The binder covers a patch of short strands, loops and a little helix on its target, a 2Fe-2S ferredoxin from the bacterial candidate phyla. On this surface, isoleucine and leucine side chains lie among threonines, histidines, acidic residues and exposed backbone groups. The binder is an 89-residue helical miniprotein that meets the patch with its second and third helices.

Target sequence: MGQEDEAVWTRVCRADEVPANGMKAFAVGGTSVLIVHTGAEFVAFQAMCPHEAIPLEQGIHDGCLLTCLEHTWQFDLKTGAPVGEAEEGLTGYRLREEGGAIYVALE

Starting binder: SEEELEELIEELFQLLEQLRELLRRLREGDDGGDGGDDEHRRELRREFRRILREALRVLRKYEEENPDDEDVVETIKRLLILLIREFQQ

Structure prediction before any mutation:
């Protein structure tokens, strides 16, 4: 019984829309999803900083840590866990790359 | 132009040096000797964030004007992120 039988995979973007070491937010399924290219893989998170409604795509990341621009909250890119002064982590989404496109499970 | 890119890089170095100096001053105030300077410490932290925002603005301009120079951009991002980690400790 694979998790794929229970998941609804929603197409987000082409993989080439997020260059290596970049990140970008996309509107999907009535919400906004941040797609991050860590340099090695793609990961997906909520698009807005949990501290304030600031788009995380306006920040920076180094492949390991994502830093929000406004109050410099930092998040681990492997898990979404808060780092340093951050008091909340990021909601992550399962992601798969298929046929040059990126899909996420929003549930 | 090359001259504009060199000016942006020089500005980035100046901003990075200012961030490092602010961190040094914050560390010196943190050794427990100066409990009456809470407002000064808050001012230093606000200044750090202001300069960080300026550094990110200049870096984005550099990236827009020189999209092929990924190595410089990535190096500066790594340096900024290390400085931010220290700032939050």
């Amino acid at each position: 019984m694979g998790q794929e039988d229970e998941a609804v995979w929603t197409r987000v973007c082409r993989a080439d829309e997020v260059p290596a070491n970049g990140m970008k937010a996309f509107a999907v399924g009535g919400t906004s999803v941040l797609i991050v290219h860590t340099g090695a893989e793609f990961v997906a998170f909520q698009a807005m900083c949990p501290h304030e409604a600031i788009p995380l795509e306006q920040g920076i990341h180094d492949g390991c840590l994502l830093t929000c621009l406004e109050h410099t909250w930092q998040f681990d890119l492997k898990t979404g866990a808060p780092v340093g002064e951050a008091e909340e982590g990021l909601t992550g989404y399962r992601l798969r790359e298929e046929g040059g496109a990126i899909y996420v499970a929003l549930e | 132009s090359e001259e504009e890119l060199e000016e942006l890089i020089e500005e980035l170095f100046q901003l990075l040096e200012q961030l490092r100096e602010l961190l040094r001053r914050l560390r010196e105030g943190d050794d427990g000797g100066d409990g009456g300077d809470d407002e000064h410490r808050r001012e230093l932290r606000r200044e750090f964030r202001r300069i960080l925002r300026e550094a990110l603005r200049v870096l984005r301009k550099y990236e827009e004007e020189n999209p092929d120079d990924e190595d410089v951009v990535e190096t500066i991002k790594r340096l900024l992120i290390l400085l931010i980690r220290e700032f939050q400790q």

Every structure and effect on binding here is a computed estimate, presumably a reasonable one, and none has been measured. Each variant is made from, and compared with, the working design, meaning the best binder so far.

Under I81R/I84G, predicted binding to the target is worse. Both positions lie on helix 3 of the binder, where Ile81 rests against target Ile60, His61, Asp62 and Leu65, and Ile84 against target Thr67 and Gln74. The variant cannot be placed reliably on the target, so its contacts are unknown. Trading two hydrophobic side chains for a long charged one and a helix-loosening glycine plausibly undoes this packing, though the two effects cannot be separated. We keep the starting binder.

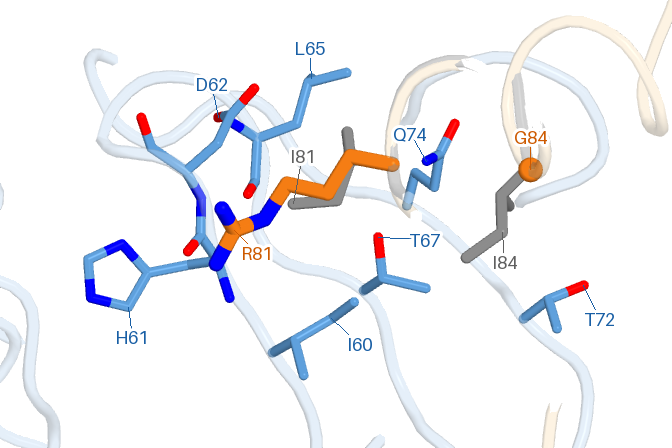
I81R/I84G laid onto the earlier pose, with old side chains in gray, new ones in orange and target residues, including Ile60, Leu65, Thr67 and Gln74, in blue. In every panel, a dashed line is a polar contact in that particular model; the discussion ignores those that don't recur across predictions.

I81T leaves modelled binding to the target essentially unchanged. The smaller threonine still touches target Asp62 and Leu65 but no longer reaches Ile60 or His61. Threonine branches at its beta carbon as isoleucine does, and may preserve enough of the shape to serve. With nothing gained, the working design retains Ile81.

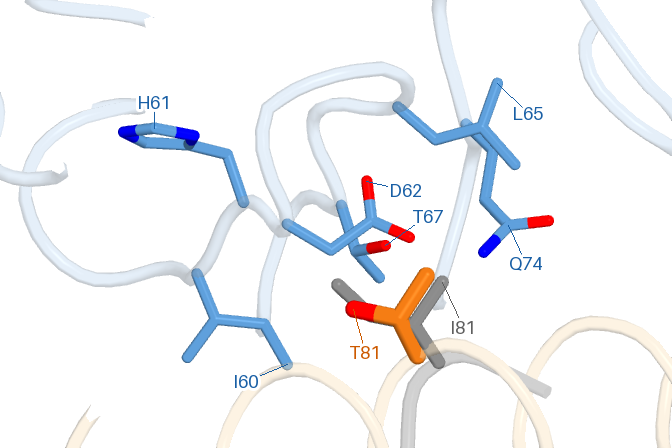
I81T beside target Ile60, His61, Asp62 and Leu65.

R53Y is predicted to be neutral for binding. On helix 2, binder Arg53 lies against target Glu70 and forms a salt bridge with it. Tyrosine instead makes a hydrogen bond to the backbone of target Leu69, while binder Arg60 loses its packing against target Gln58. The new bond may roughly offset the losses, and the replacement is set aside.

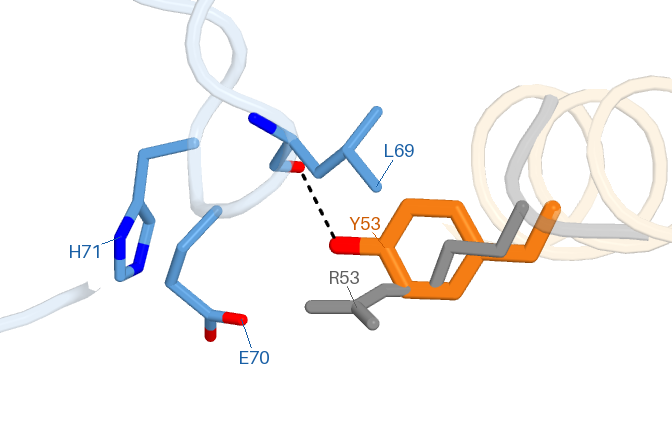
R53Y with target Leu69, Glu70 and His71.

Computed binding after R49N is about the same. In the working design, Arg49 of helix 2 only grazes target His71, Thr72 and Glu85, and the shorter asparagine finds no consistent partner. There seems to be little to lose here at this stage, and Arg49 stays.

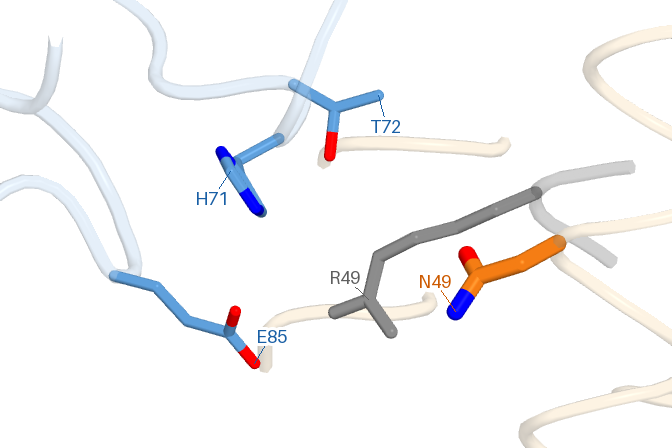
R49N near target His71, Thr72 and Glu85.

It seems from the prediction that the R60Q/I84F variant binds the target less strongly than the working design. Binder Arg60, on helix 2, normally leans on target Gln58 and hydrogen-bonds to its backbone, while binder Ile84 sits against target Thr67 and Gln74. No trustworthy arrangement emerges for the variant. A phenyl ring may be too bulky at position 84, or glutamine too short at position 60, and neither is carried forward.

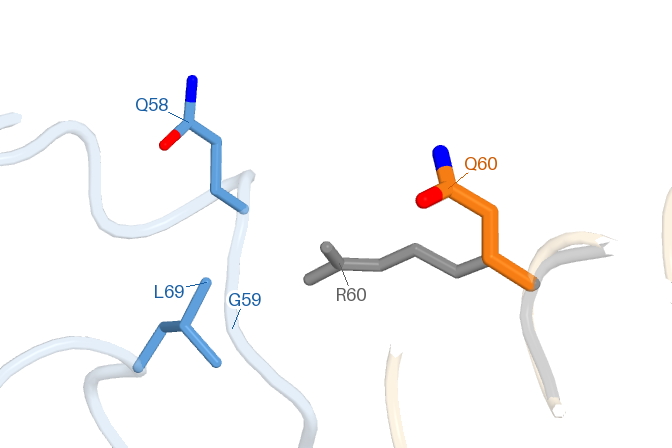
R60Q laid onto the earlier pose, near target Gln58, Gly59 and Leu69.

If we introduce I84M, what we see is looser predicted binding. The packing of binder Ile84 against target Thr67 and Gln74 gives way to an uncertain binding position, and this time a single replacement is responsible. Methionine is also hydrophobic, but it is longer, unbranched and more flexible, which suggests that this spot on the target strands needs a compact shape. The working design is unchanged.

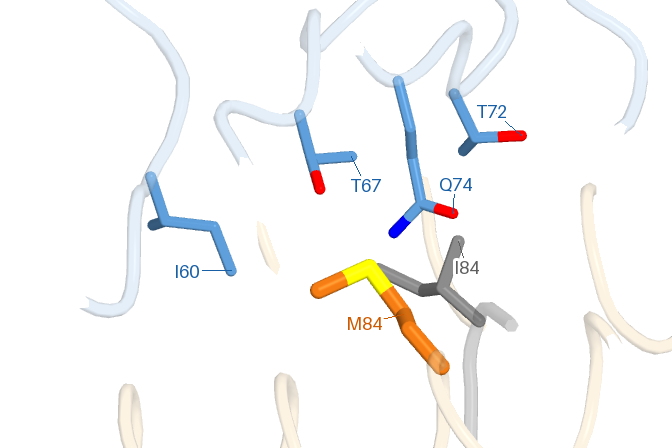
I84M with target Ile60, Thr67, Thr72 and Gln74.

Under L52F/K77R, modelled binding to the target is largely unaffected. Binder Leu52, on helix 2, hardly reaches target Thr72, whereas phenylalanine settles against both Thr67 and Thr72. On helix 3, Lys77 only brushes target Asn21, Ile60 and His61, while arginine lies against Ile60 and hydrogen-bonds to the His61 backbone. Binder Glu74, meanwhile, loses contact with target Asn21. The added contacts bring no net benefit, so the pair is not adopted.

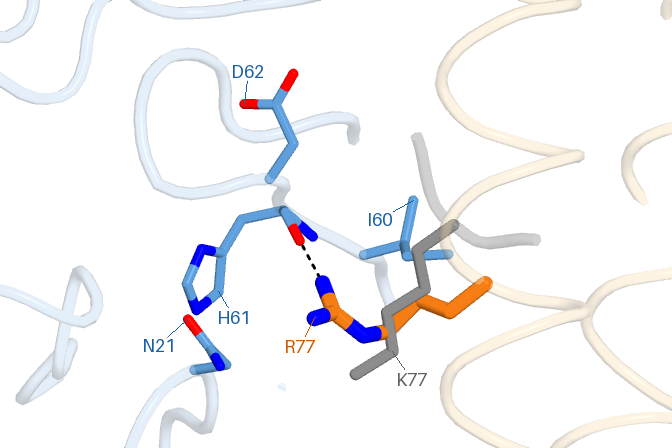
K77R among target Asn21, Ile60, His61 and Asp62.

L52F alone is predicted to strengthen binding to the target. Where leucine scarcely met the surface, the aromatic ring presses on target Ile60 and Thr72, probably filling space that was left open. Binder Leu56 also gains contact with target Gly59, and binder Gln88 adds a hydrogen bond to the backbone of target Glu85. Comparison with the preceding variant suggests that K77R cancels this benefit, so a neutral pair can conceal a useful replacement. Phe52 enters the working design.

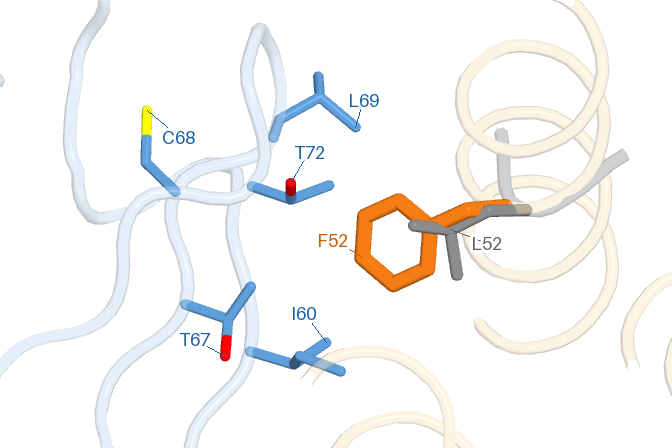
L52F facing target Ile60, Thr67, Leu69 and Thr72.

R49Q/I84V is favorable for computed binding. With Phe52 present, binder Arg49 is more engaged than before, touching target His71, hydrogen-bonding to Thr72 and forming a salt bridge with Glu85. Glutamine gives up the latter two interactions but stays against His71 and bonds to its backbone. Valine at binder position 84 keeps the same target partners that isoleucine now has, Thr67, Thr72 and Gln74, and binder Arg53 gains packing against target Glu70.

Valine fits the idea that position 84 suits a compact, beta-branched residue, although either replacement could account for the gain. Both are carried forward.

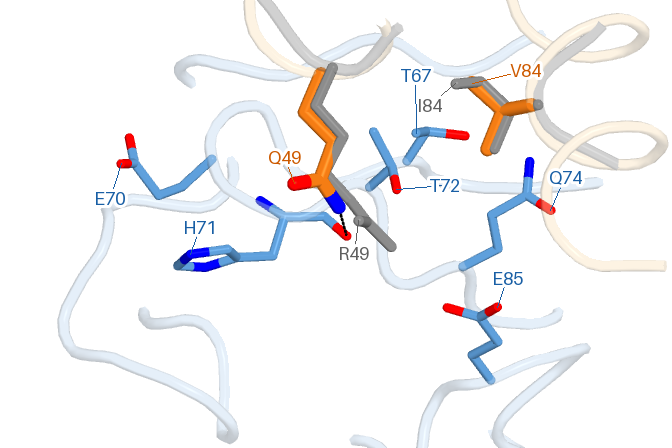
R49Q/I84V with target Thr67, His71, Thr72, Gln74 and Glu85.

Predicted binding after R53L/Q88Y is far weaker. Binder Arg53 lies along target Leu69 and Glu70 and bonds to the Glu70 backbone. Gln88, at the end of helix 3, hydrogen-bonds to the side chain of target Thr72 and to the backbones of Thr72 and Glu85. In the variant, Leu53 meets target Thr67 instead, and Tyr88 lands on target Asn21, Gly22 and Met23, bonding to the backbone of His61. Binder Arg85 also leaves target Leu65.

Such different partners indicate that the binder has shifted on the surface. Leucine has no side-chain hydrogen bonds to offer and tyrosine cannot mimic an amide, so the pair probably removes interactions that fix the orientation. We discard both without knowing which costs more.

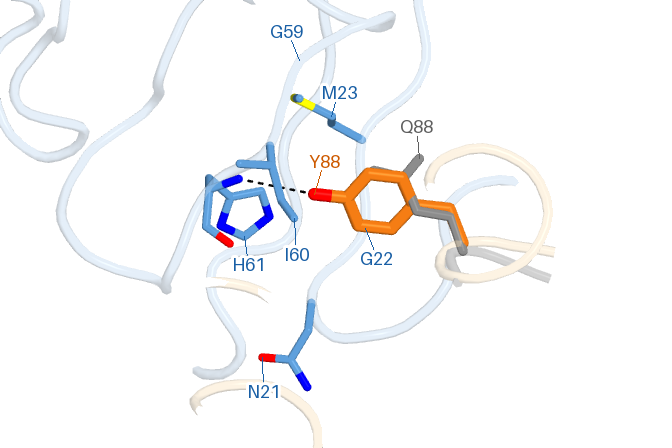
Q88Y with the old binder laid onto the new pose, near target Asn21, Gly22, Met23 and His61.

The L56V variant is expected to bind the target more strongly than the working design. On helix 2, binder Leu56 touches target Gly59, Ile60 and Leu69, and valine keeps only the two hydrophobic partners, Ile60 and Leu69. The contacts alone do not explain the improvement. One possibility is that a smaller side chain fits more easily a helical turn away from the bulky Phe52. Val56 is kept.

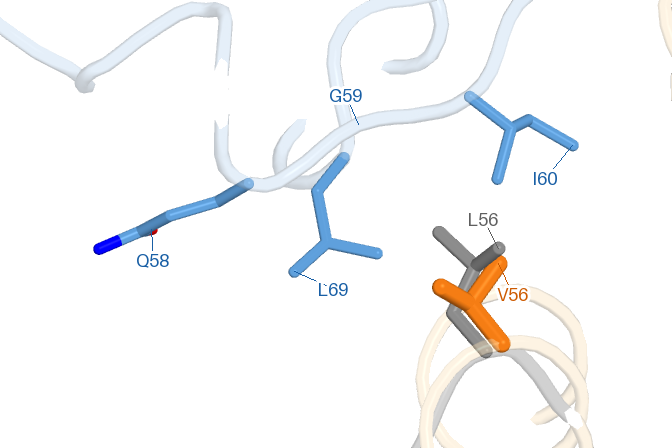
L56V beside target Gln58, Gly59, Ile60 and Leu69.

If we introduce R45K/R85Y, what we see is tighter modelled binding. Lysine at position 45 of helix 2 preserves the salt bridge that arginine makes with target Glu85. On helix 3, binder Arg85 rests on target Leu65, whereas tyrosine rests on target Val83. An aromatic ring may cover a nonpolar side chain better than arginine does, but neither replacement is tested alone. Both join the working design.

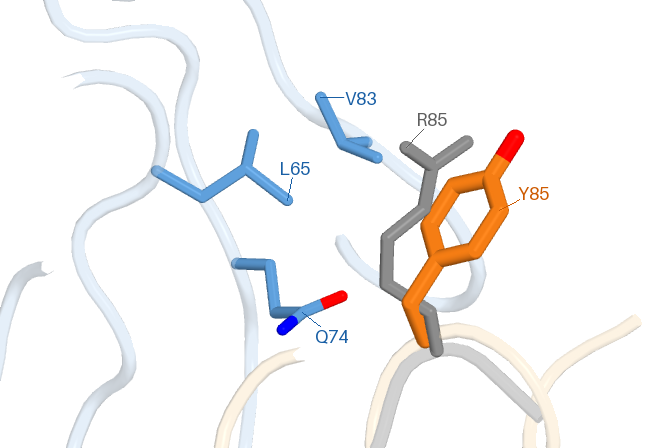
R85Y with target Leu65, Gln74 and Val83.

Under I9A/E74Q, predicted binding to the target is about the same. Binder position 9 is on helix 1 and makes no lasting contact with the target as either isoleucine or alanine. At position 74 of helix 3, glutamine lies against target Asn21 just as glutamate does, so that contact appears not to need a negative charge. Neither replacement is retained.

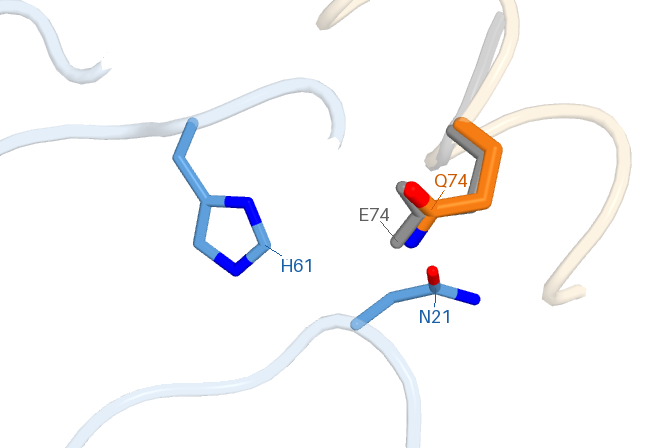
E74Q near target Asn21 and His61.

R60H/I81T leaves computed binding to the target much as it was. Binder Arg60 now hydrogen-bonds to the backbones of target Gln58 and Gly59, and histidine, which can also donate hydrogen bonds, keeps both partners. Binder Thr81 again lets go of target Ile60 and His61 while holding Asp62 and Leu65. The bond from its own backbone to target Gln74 survives the change of side chain. These look like workable substitutes, but the working design keeps Arg60 and Ile81.

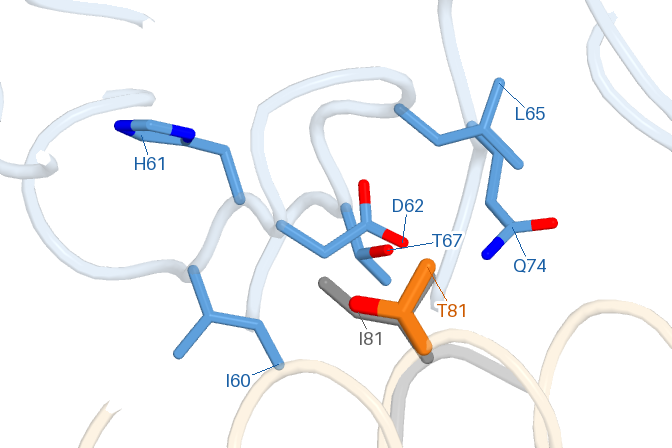
I81T among target Ile60, His61, Asp62, Leu65 and Gln74.

K77T/I81T is neutral for predicted binding. In the working design, Lys77 bonds to the backbone of target Asn21 and lies against target Ile60. Threonine loses that bond but touches both Ile60 and Asp62, and binder Glu74 switches from packing against target Asn21 to hydrogen-bonding with it, which may compensate. Binder Thr81 makes the same contacts as in the preceding variant. The pair is left out.

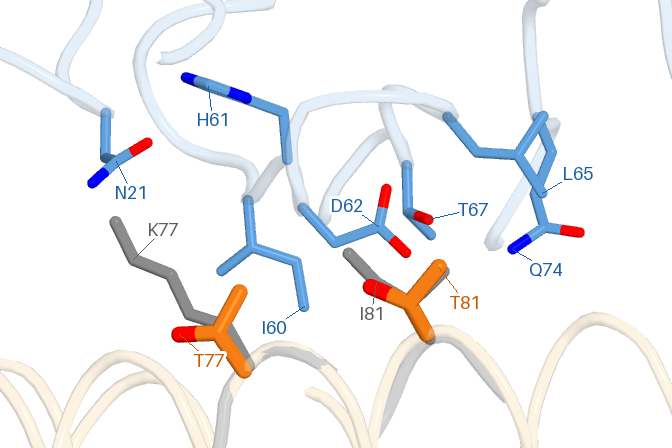
K77T/I81T with target Asn21, Ile60, Asp62 and Leu65.

Modelled binding after E74I is about the same. Isoleucine takes over the contact with target Asn21, and binder Arg78 picks up a contact with target Asp62. Acidic, amide and hydrophobic side chains all perform similarly at binder position 74, which suggests that it makes few chemical demands. Glu74 remains.

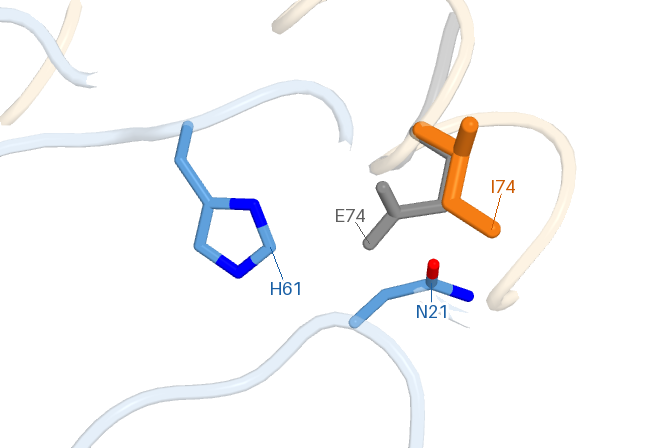
E74I beside target Asn21 and His61.

The best design overall carries R45K/R49Q/L52F/L56V/I84V/R85Y. It is predicted to bind far better than the starting binder, and its interface is modelled with confidence.

Final binder: SEEELEELIEELFQLLEQLRELLRRLREGDDGGDGGDDEHRRELKREFQRIFREAVRVLRKYEEENPDDEDVVETIKRLLILLVYEFQQ

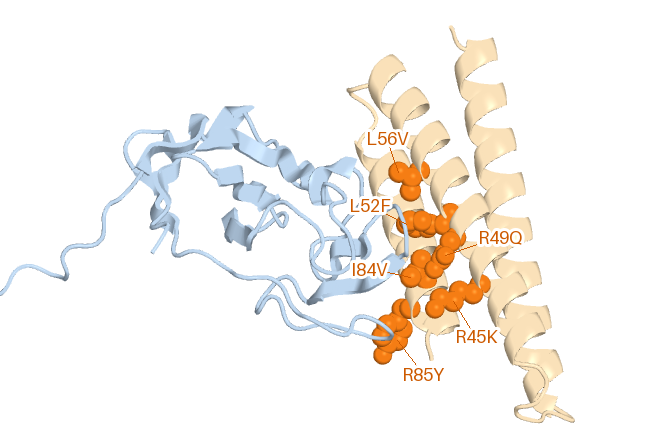
The whole final complex, with the target in pale blue, the binder in pale orange and the side chains that differ from the start as orange spheres.

Against this target, the predictions favor a hydrophobic center whose side chains are closely matched to the surface in size. On helix 2, that means an aromatic ring at binder position 52, covering target Ile60, Thr67, Leu69 and Thr72, and a small valine at position 56. On helix 3, they favor compact, beta-branched residues: isoleucine or threonine at position 81, and valine or isoleucine at position 84. Binder Leu80 adds packing against target Ile60, and Tyr85, introduced as part of a favorable pair, covers target Val83.

Around that center, the favored design uses polar side chains, many of which reach the target's backbone. Binder Gln49 bonds to target His71, Arg53 to target Glu70, and Gln88 to target Thr72 and Glu85. A donor such as arginine or histidine at binder position 60 meets target Gln58 and Gly59, and a positive charge at position 45 pairs with target Glu85. Binder position 74 is permissive.

The predictions argue against methionine at binder position 84 and against Arg77 alongside Phe52. They also disfavor I81R/I84G, R60Q/I84F and especially R53L/Q88Y, with evidence that applies to each pair as a whole. They favor adjusting the fit of the hydrophobic center while keeping the surrounding backbone hydrogen bonds in place.